# Redesigning a nanobody interface on the ribonuclease VapC

The target is VapC from Microcella, a ribonuclease that serves as the toxin of a toxin–antitoxin pair. The chain modelled here may be one domain of it.

Target sequence: MIVVDASVLVALVSGSAEEVGRAAAALEEEPHWVVPEHTMIECVSAMRSMTLRGAMRTGRLADDVQQLVDLHLDVWPTEPLLGRVIALMQNVSAFDAAYLALAEELSAPFVTLDRRLASVPGIRCTVRVPGADDLSPSPRR

The site is mostly helical. L12, V13, A17, V20, A24 and L27 offer a greasy, small-residue surface. Around it lie W33 on a strand, P31, L71 and H72 in loops, and polar or charged residues such as E28, R57, R60, Q67 and D70.

The binder is a nanobody, numbered sequentially along the chain shown.

Starting binder sequence: QVQLVESGGGLVQAGGSLRLSCAASGFTVDDYNIYWYRQAPGKEREWVAAIEDYDGETEYADSVKGRFTISRDNAKNTVYLQMNSLKPEDTAVYYCYVRISRVYWGQGTQVTVSA

Predicted complex (target, then binder):
Amino acid sequence: MIVVDASVLVALVSGSAEEVGRAAAALEEEPHWVVPEHTMIECVSAMRSMTLRGAMRTGRLADDVQQLVDLHLDVWPTEPLLGRVIALMQNVSAFDAAYLALAEELSAPFVTLDRRLASVPGIRCTVRVPGADDLSPSPRR
Amino acid sequence: QVQLVESGGGLVQAGGSLRLSCAASGFTVDDYNIYWYRQAPGKEREWVAAIEDYDGETEYADSVKGRFTISRDNAKNTVYLQMNSLKPEDTAVYYCYVRISRVYWGQGTQVTVSA
């Protein structure tokens, strides 16, 4: 199982062919996609923002939202995670903290397009980001 | 069970041609958008070509336009990538891809273009 960020889902459904490829490569062949409760609305909000800035055709929104529904995501309650969310919020948004807390609870990788989430202090989960070779840290001396 | 199997890769001289095949099972190739991607060592997987579901409209990355052609044979449930005028920068593992409710990649087929 993997915890999947809204940014990955939006790229997969509504992204350019390049964005689709990056998102899909990070998902690998894992069939069990888990998300916190807020994820569907977060995706819809991001898709709306894409139409407003011309990154997505206006006529696609309803069809793309239906594709999100057809993913049949495994949605987990956020309330049990709120203590950990509050602890993580010092370094990330509450939305991002919910994904990290869920990934920690499930001992599952968190898949995101946001490279900054891989280096959040004190996280207890593996963070997977597309283009791992591009994200390889320089050797420290 | 959804499966994609690429074949037709190999070693070819610059200026040569190859035809890649993506044999599909568990779904019908004209029901979904099918994509070709490629990945060179140390690089991100990049889009090459796409064929749309019902009407079969095709799209290409700028780097391959006029050299590569994506097509499908619905009777064989197979998608093809005809690669002409190959260059050393086309050297990569080539993957076919579909999304139904989940993402599916083939295992990849290696294409090596020698100078």

In the starting model, the binder's Y35 (CDR1) and W47 (framework) sit against the target's A17, and Y97 (CDR3) covers V20 and A24. Also in CDR3, R99 hydrogen-bonds to Q67, R102 reaches the backbone of P31 and L71, and V103 fills the pocket between L12, A24, L27 and W33.

Every structure and every binding outcome below is computed; none has been measured. Each step starts from the running best, the best-ranked design so far.

## 1. Y97T, R102T and V103I

Introduced into the running best, Y97T, R102T and V103I together produce a large predicted loss in binding to the target. All three sit in CDR3. Before the change, Y97 packs on the target's V20 and A24, R102 hydrogen-bonds to the backbone of P31 and L71 while lying on P31 and W33, and V103 fills its pocket. The model gives no reliable pose afterwards, so the new contacts can't be read. Threonine is probably too small to replace either Y97 or R102, but the three effects can't be separated. The running best stays as it was.

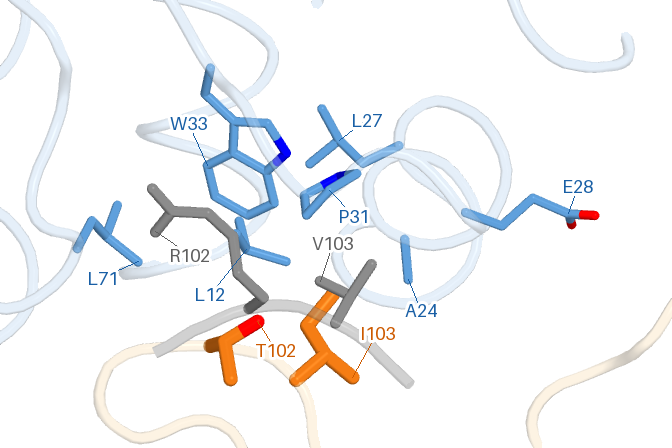
Close-up of V103I and R102T, with the old side chains gray, the new ones orange, and target residues including L12, A24, L27, P31, W33 and L71 blue. Only one of the repeated predictions is pictured each time, with dashes for its possible hydrogen bonds; only those that persist from model to model count as bonds in the text.

## 2. R102M

Introduced into this binder, R102M is a large predicted setback for binding. It changes one CDR3 residue, so the result belongs to this position alone. R102 makes hydrogen bonds to the backbone of the target's P31 and L71 and packs on P31 and W33. Methionine is long enough to cover similar ground, but its side chain lacks arginine's charge and hydrogen-bonding ability, which is the likely reason for the drop. The variant has no dependable pose to confirm this. R102 remains in the running best.

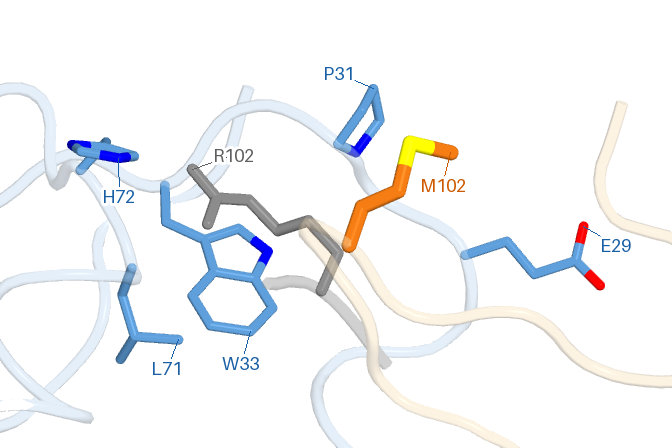
Close-up of R102M beside the target's P31, W33, L71 and H72.

## 3. D53N and S101N

The short version for D53N and S101N: likely better binding. D53, in CDR2, has no steady target contact, and neither does N53. In CDR3, residue 101 only grazes the target's W33, D70 and L71, whether it is serine or asparagine. The visible gain is next door: R99 now hydrogen-bonds to the backbone of L12 and packs on V13. The contacts don't show how either mutation brings this about, or which one matters. Both are carried forward.

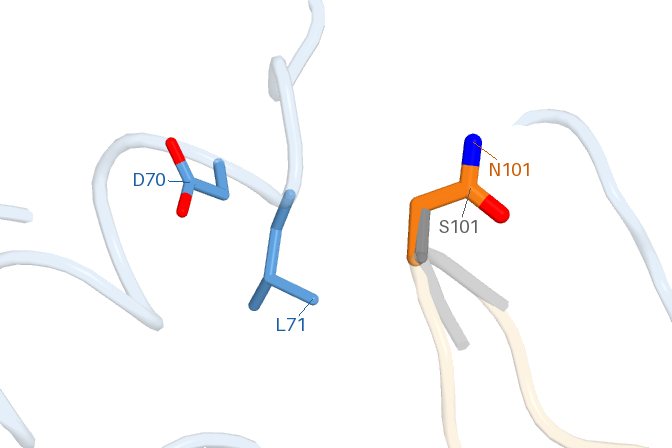
Close-up of S101N near the target's D70 and L71.

## 4. R99W and R102Y

Predicted binding by the R99W and R102Y variant trails that of the running best by a wide margin. Both residues are in CDR3. R99 packs on the target's L12 and V13 and hydrogen-bonds to Q67 and to the backbone of L12; R102 holds the backbone of P31 and L71. The mutations swap two flexible, charged side chains for bulky aromatic ones, which probably don't fit the same spaces. No trustworthy pose emerges, and the pair can't be untangled. Neither mutation is kept.

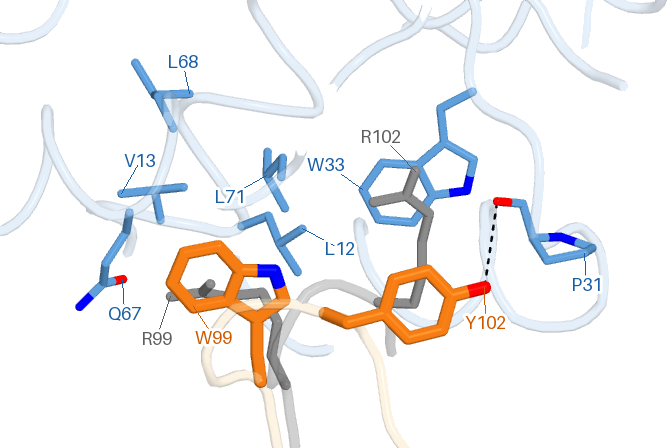
Close-up of R99W and R102Y, with the target's L12, V13, P31, W33, Q67 and L71 among the residues drawn.

## 5. E52Y

Here's what E52Y does to this binder: it raises predicted affinity. E52, in CDR2, has no steady contact with the target. Y52 makes only a light one, with A17, while the binder's Y35 gains packing on V20. An aromatic side chain plausibly suits this edge of the greasy helical surface better than a charged one, though such small contact changes explain the gain only in part. E52Y joins the running best.

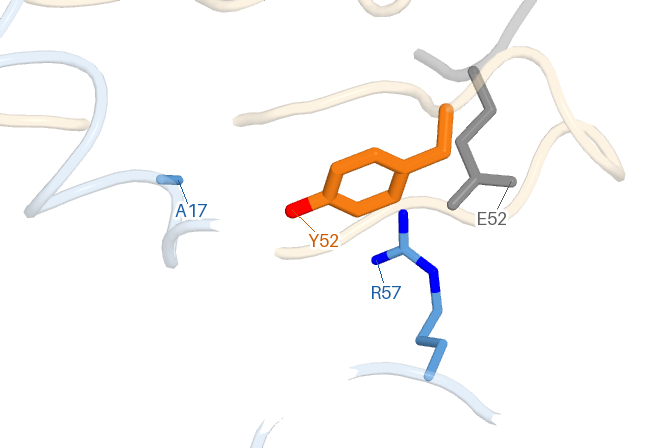
Close-up of E52Y near the target's A17 and R57.

## 6. D30E and D55G

Introduced into the running best, D30E and D55G produce no net change in predicted binding to the target. D30 is in CDR1 and D55 in CDR2. Neither touches the target steadily before or after the change, so a flat result fits the model. D30E also keeps the negative charge, while D55G removes one. The running best is not updated.

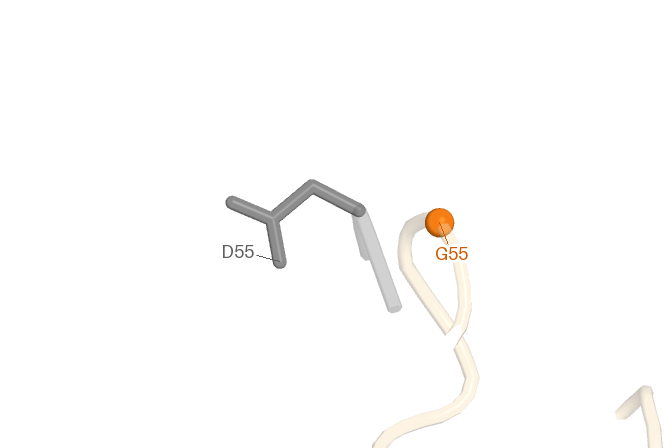
Close-up of D55G, where no target residue is close enough to be drawn.

## 7. Y35G and Y97H

Introduced into this binder, Y35G and Y97H are together a large predicted setback for binding. Y35 (CDR1) packs on the target's A17 and V20, and Y97 (CDR3) on V20 and A24, so the two tyrosines cover neighboring parts of one helical surface. Glycine has no side chain to pack with, and histidine is smaller and more polar than tyrosine. Lost aromatic cover is the probable cause, although the variant's own pose is unreliable. Both tyrosines stay.

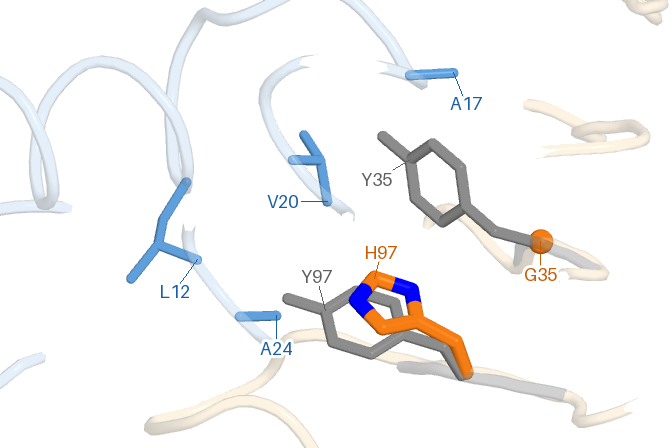
Close-up of Y97H and Y35G, the variant laid onto the earlier design's pose, with the target's L12, A17, V20 and A24.

## 8. Y35W, Y97V and R99A

The short version for Y35W, Y97V and R99A: likely much worse binding. Y35W keeps an aromatic ring over A17 and V20 but makes it larger. Y97V trims the cover on V20 and A24, and R99A removes the side chain that packs on L12 and V13 and hydrogen-bonds to Q67. The two CDR3 cuts probably cost contact area, but no single mutation can be blamed, and the model offers no firm pose. The running best is unchanged.

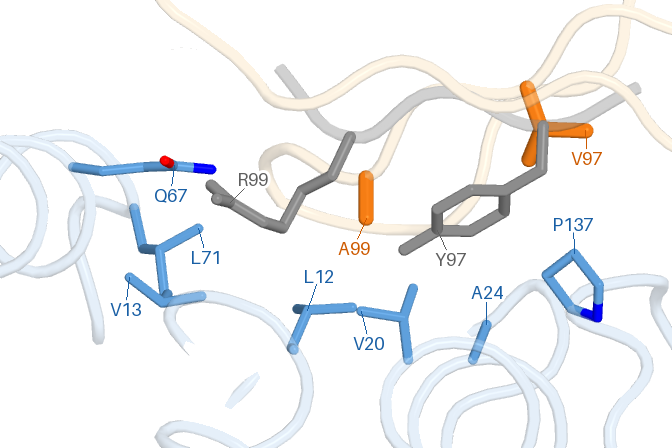
Close-up of R99A and Y97V, with the target's L12, V13, V20, A24, Q67 and L71 among the residues drawn.

## 9. Y35M, R102L and V103G

Predicted binding by the Y35M, R102L and V103G variant falls far short of the running best. Y35M exchanges an aromatic ring for a flexible chain, and R102L gives up the hydrogen bonds to the backbone of the target's P31 and L71. V103G empties the spot between L12, A24, L27 and W33. The shared theme is probably lost packing and polar contact, with the shares unknown and the pose unresolved. None of the three is kept.

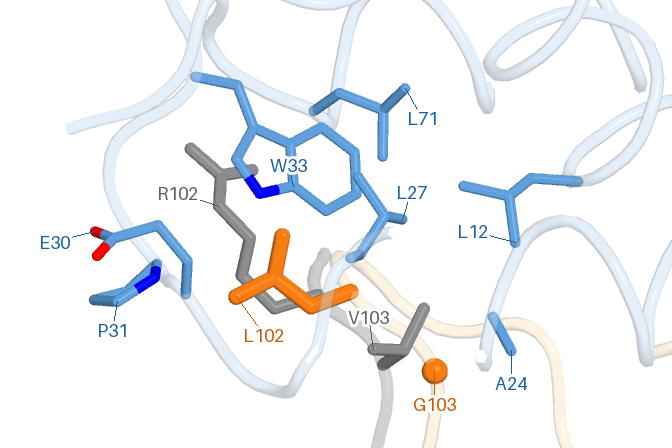
Close-up of R102L and V103G, with the target's L12, A24, L27, P31, W33 and L71 among the residues drawn.

## 10. Y52M, R102N and V103F

Here's what Y52M, R102N and V103F do to this binder: they lower predicted affinity by a large amount. Y52 makes only a light contact with the target's A17. R102N swaps a long charged side chain for a short polar one, and V103F puts a much larger group where valine already touches L12, A24, L27 and W33. Overcrowding at 103 is a reasonable suspicion, but there is no clear pose to test it. The running best carries on unaltered.

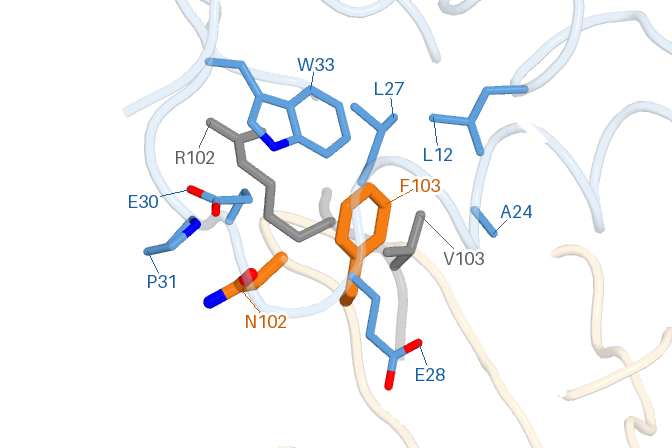
Close-up of V103F and R102N, with the target's L12, A24, L27, P31 and W33 among the residues drawn.

## 11. Y54E, R99I and R102F

Introduced into the running best, Y54E, R99I and R102F produce a large predicted loss in binding to the target. Here the new contacts can be read. In CDR2, E54 forms salt bridges with the target's R57 and R60, though it also sits near the like-charged D63. In CDR3, I99 keeps only L12, and F102 still packs on P31 and W33 without the backbone hydrogen bonds. The whole pose shifts: Y97 loses V20, and V103 loses L12 and L27. The new salt bridges probably don't repay those losses. All three mutations are dropped.

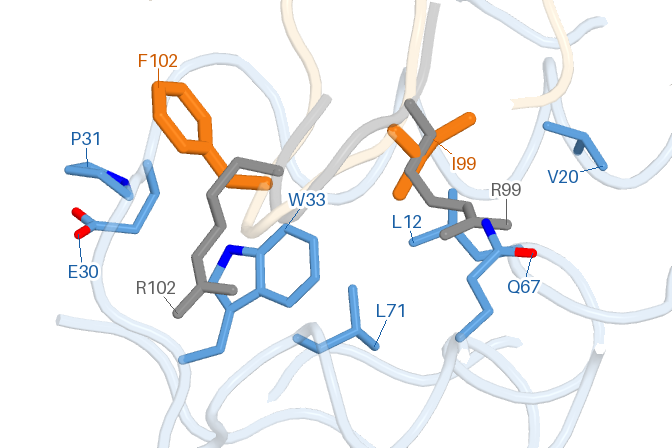
Close-up of R102F and R99I, with the target's L12, V20, P31, W33, Q67 and L71 among the residues drawn.

## 12. Y35K, Y54D and N101T

Introduced into this binder, Y35K, Y54D and N101T are together a large predicted setback for binding. Y35K places a positive charge where tyrosine packs on the target's A17 and V20, a probable mismatch with a greasy surface. Y54 and N101 make only marginal contacts, Y54 with R57 and R60, and N101 with W33, D70 and L71. Without a reliable pose, their shares stay open. The running best holds.

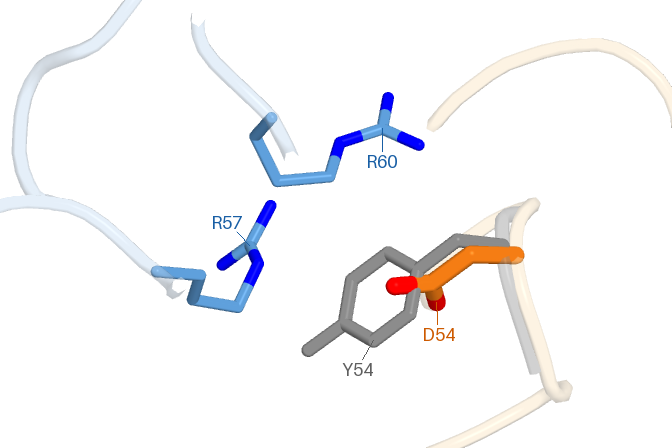
Close-up of Y54D, the variant laid onto the earlier design's pose, near the target's R57 and R60.

## 13. N101L and V103W

The short version for N101L and V103W: likely much worse binding. N101 lies lightly by the target's W33, D70 and L71, and leucine removes its polar group. V103 is already surrounded by L12, A24, L27 and W33, so tryptophan is probably too big for the space. The two changes come together and the modelled pose is not dependable, so this remains an inference. Both are set aside.

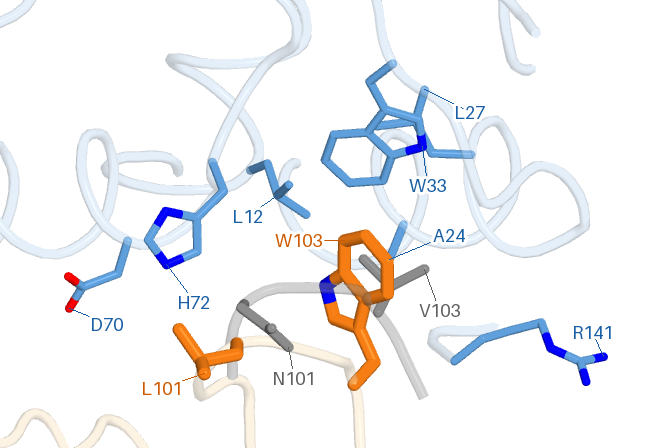
Close-up of V103W and N101L, with the target's L12, A24, L27, W33, D70 and H72 among the residues drawn.

## 14. D55G, R99L and R102N

Predicted binding by the D55G, R99L and R102N variant surpasses that of the running best. G55 still has no steady contact. L99 gives up R99's hydrogen bonds but packs on the target's L12, V13, Q67 and L71, a plausible match for a largely hydrophobic patch. N102 keeps a hydrogen bond to the backbone of P31 and packing on W33, while losing L71. Elsewhere, R45 forms a salt bridge with E28, and the backbones of I100 and N101 hydrogen-bond to Q67 and to the backbone of H72. The credit can't be divided. All three mutations enter the running best.

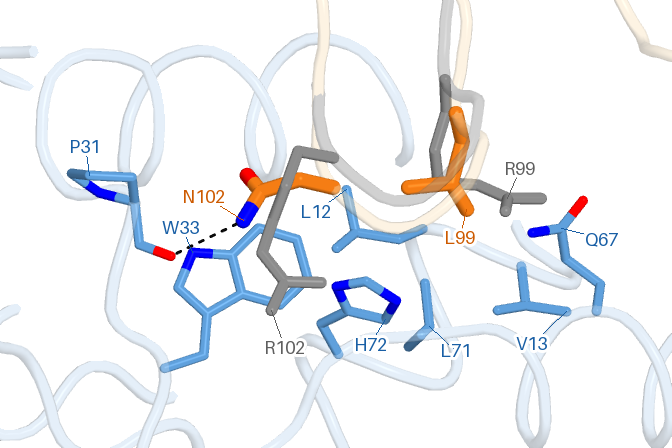
Close-up of R99L and R102N beside the target's L12, V13, P31, W33, Q67, L71 and H72.

## 15. Y35S, E57R and L99S

Here's what Y35S, E57R and L99S do to this binder: they lower predicted affinity by a large amount. Y35S and L99S replace side chains that pack on the target's helices with a small polar one. E57R, in CDR2, reverses the charge of a residue that forms a salt bridge with the target's own R57, so repulsion is likely there. No sound pose is available to weigh the three. The running best keeps Y35, E57 and L99.

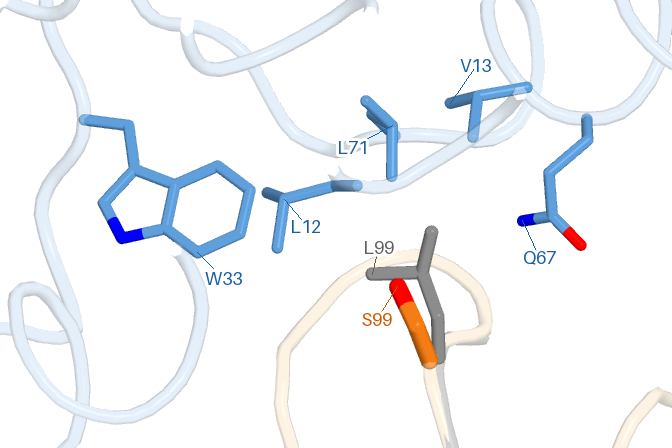
Close-up of L99S, the variant laid onto the earlier design's pose, with the target's L12, V13, W33, Q67 and L71.

## 16. Y54S and I100P

Introduced into the running best, Y54S and I100P produce a large predicted loss in binding to the target. Y54 packs on the target's R60; S54 instead hydrogen-bonds to D63. I100's backbone hydrogen bond to Q67 disappears, and P100 only brushes D70. Y52 gains packing on R57, but L99 loses V13 and V103 loses L27. Serine's small size probably costs cover over R60, though I100P may matter as much. Neither mutation is kept.

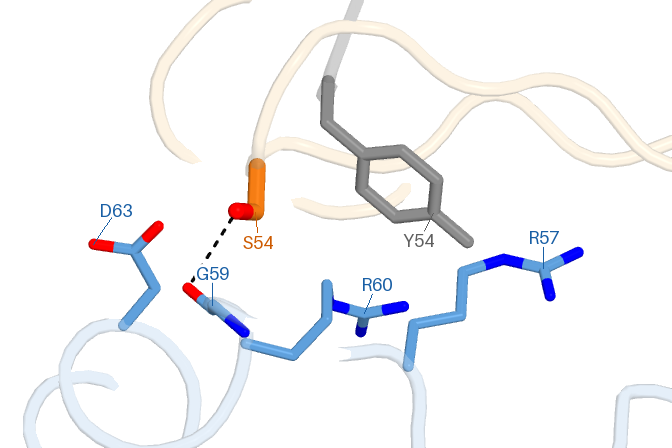
Close-up of Y54S near the target's R57, G59, R60 and D63.

## The overall best

The best design is the one from Step 14, carrying E52Y, D53N, D55G, R99L, S101N and R102N. Its predicted binding is far better than the starting binder's, and its modelled interface is confident.

Final binder sequence: QVQLVESGGGLVQAGGSLRLSCAASGFTVDDYNIYWYRQAPGKEREWVAAIYNYGGETEYADSVKGRFTISRDNAKNTVYLQMNSLKPEDTAVYYCYVLINNVYWGQGTQVTVSA

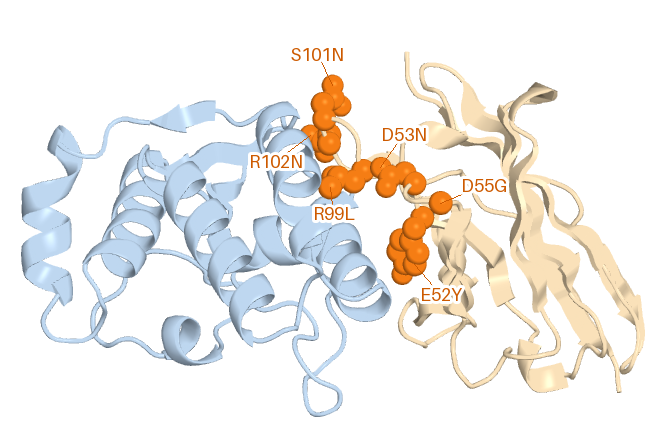
The whole final complex, with the target pale blue, the binder pale orange, and the side chains that differ from the start shown as orange spheres.

## What this target wants from a binder

The predictions favor a hydrophobic core with polar contacts around it. At 35 and 97, they favor keeping tyrosine over A17, V20 and A24: every replacement tried ranks far worse, though always alongside other mutations. At 103, valine suits the pocket of L12, A24, L27 and W33; glycine, isoleucine, phenylalanine and tryptophan all appear in much weaker variants, again never alone.

At 99, leucine does well against L12, V13 and L71, while small, polar or bulky aromatic replacements are best avoided. Isoleucine did poorly, but in a shifted pose with other changes. At 102, the side chain should probably hydrogen-bond to the backbone of P31. Methionine alone is costly, and asparagine works beside L99 but not beside M52 and F103.

At the rim, the models favor tyrosine at 54 near R60 and a negative charge at 57 facing the target's R57. Extra salt bridges from 54 don't make up for a disturbed core. Positions 30, 53 and 55 lack steady contacts, so they seem freer to change, while tyrosine at 52 helps for reasons the contacts only partly show.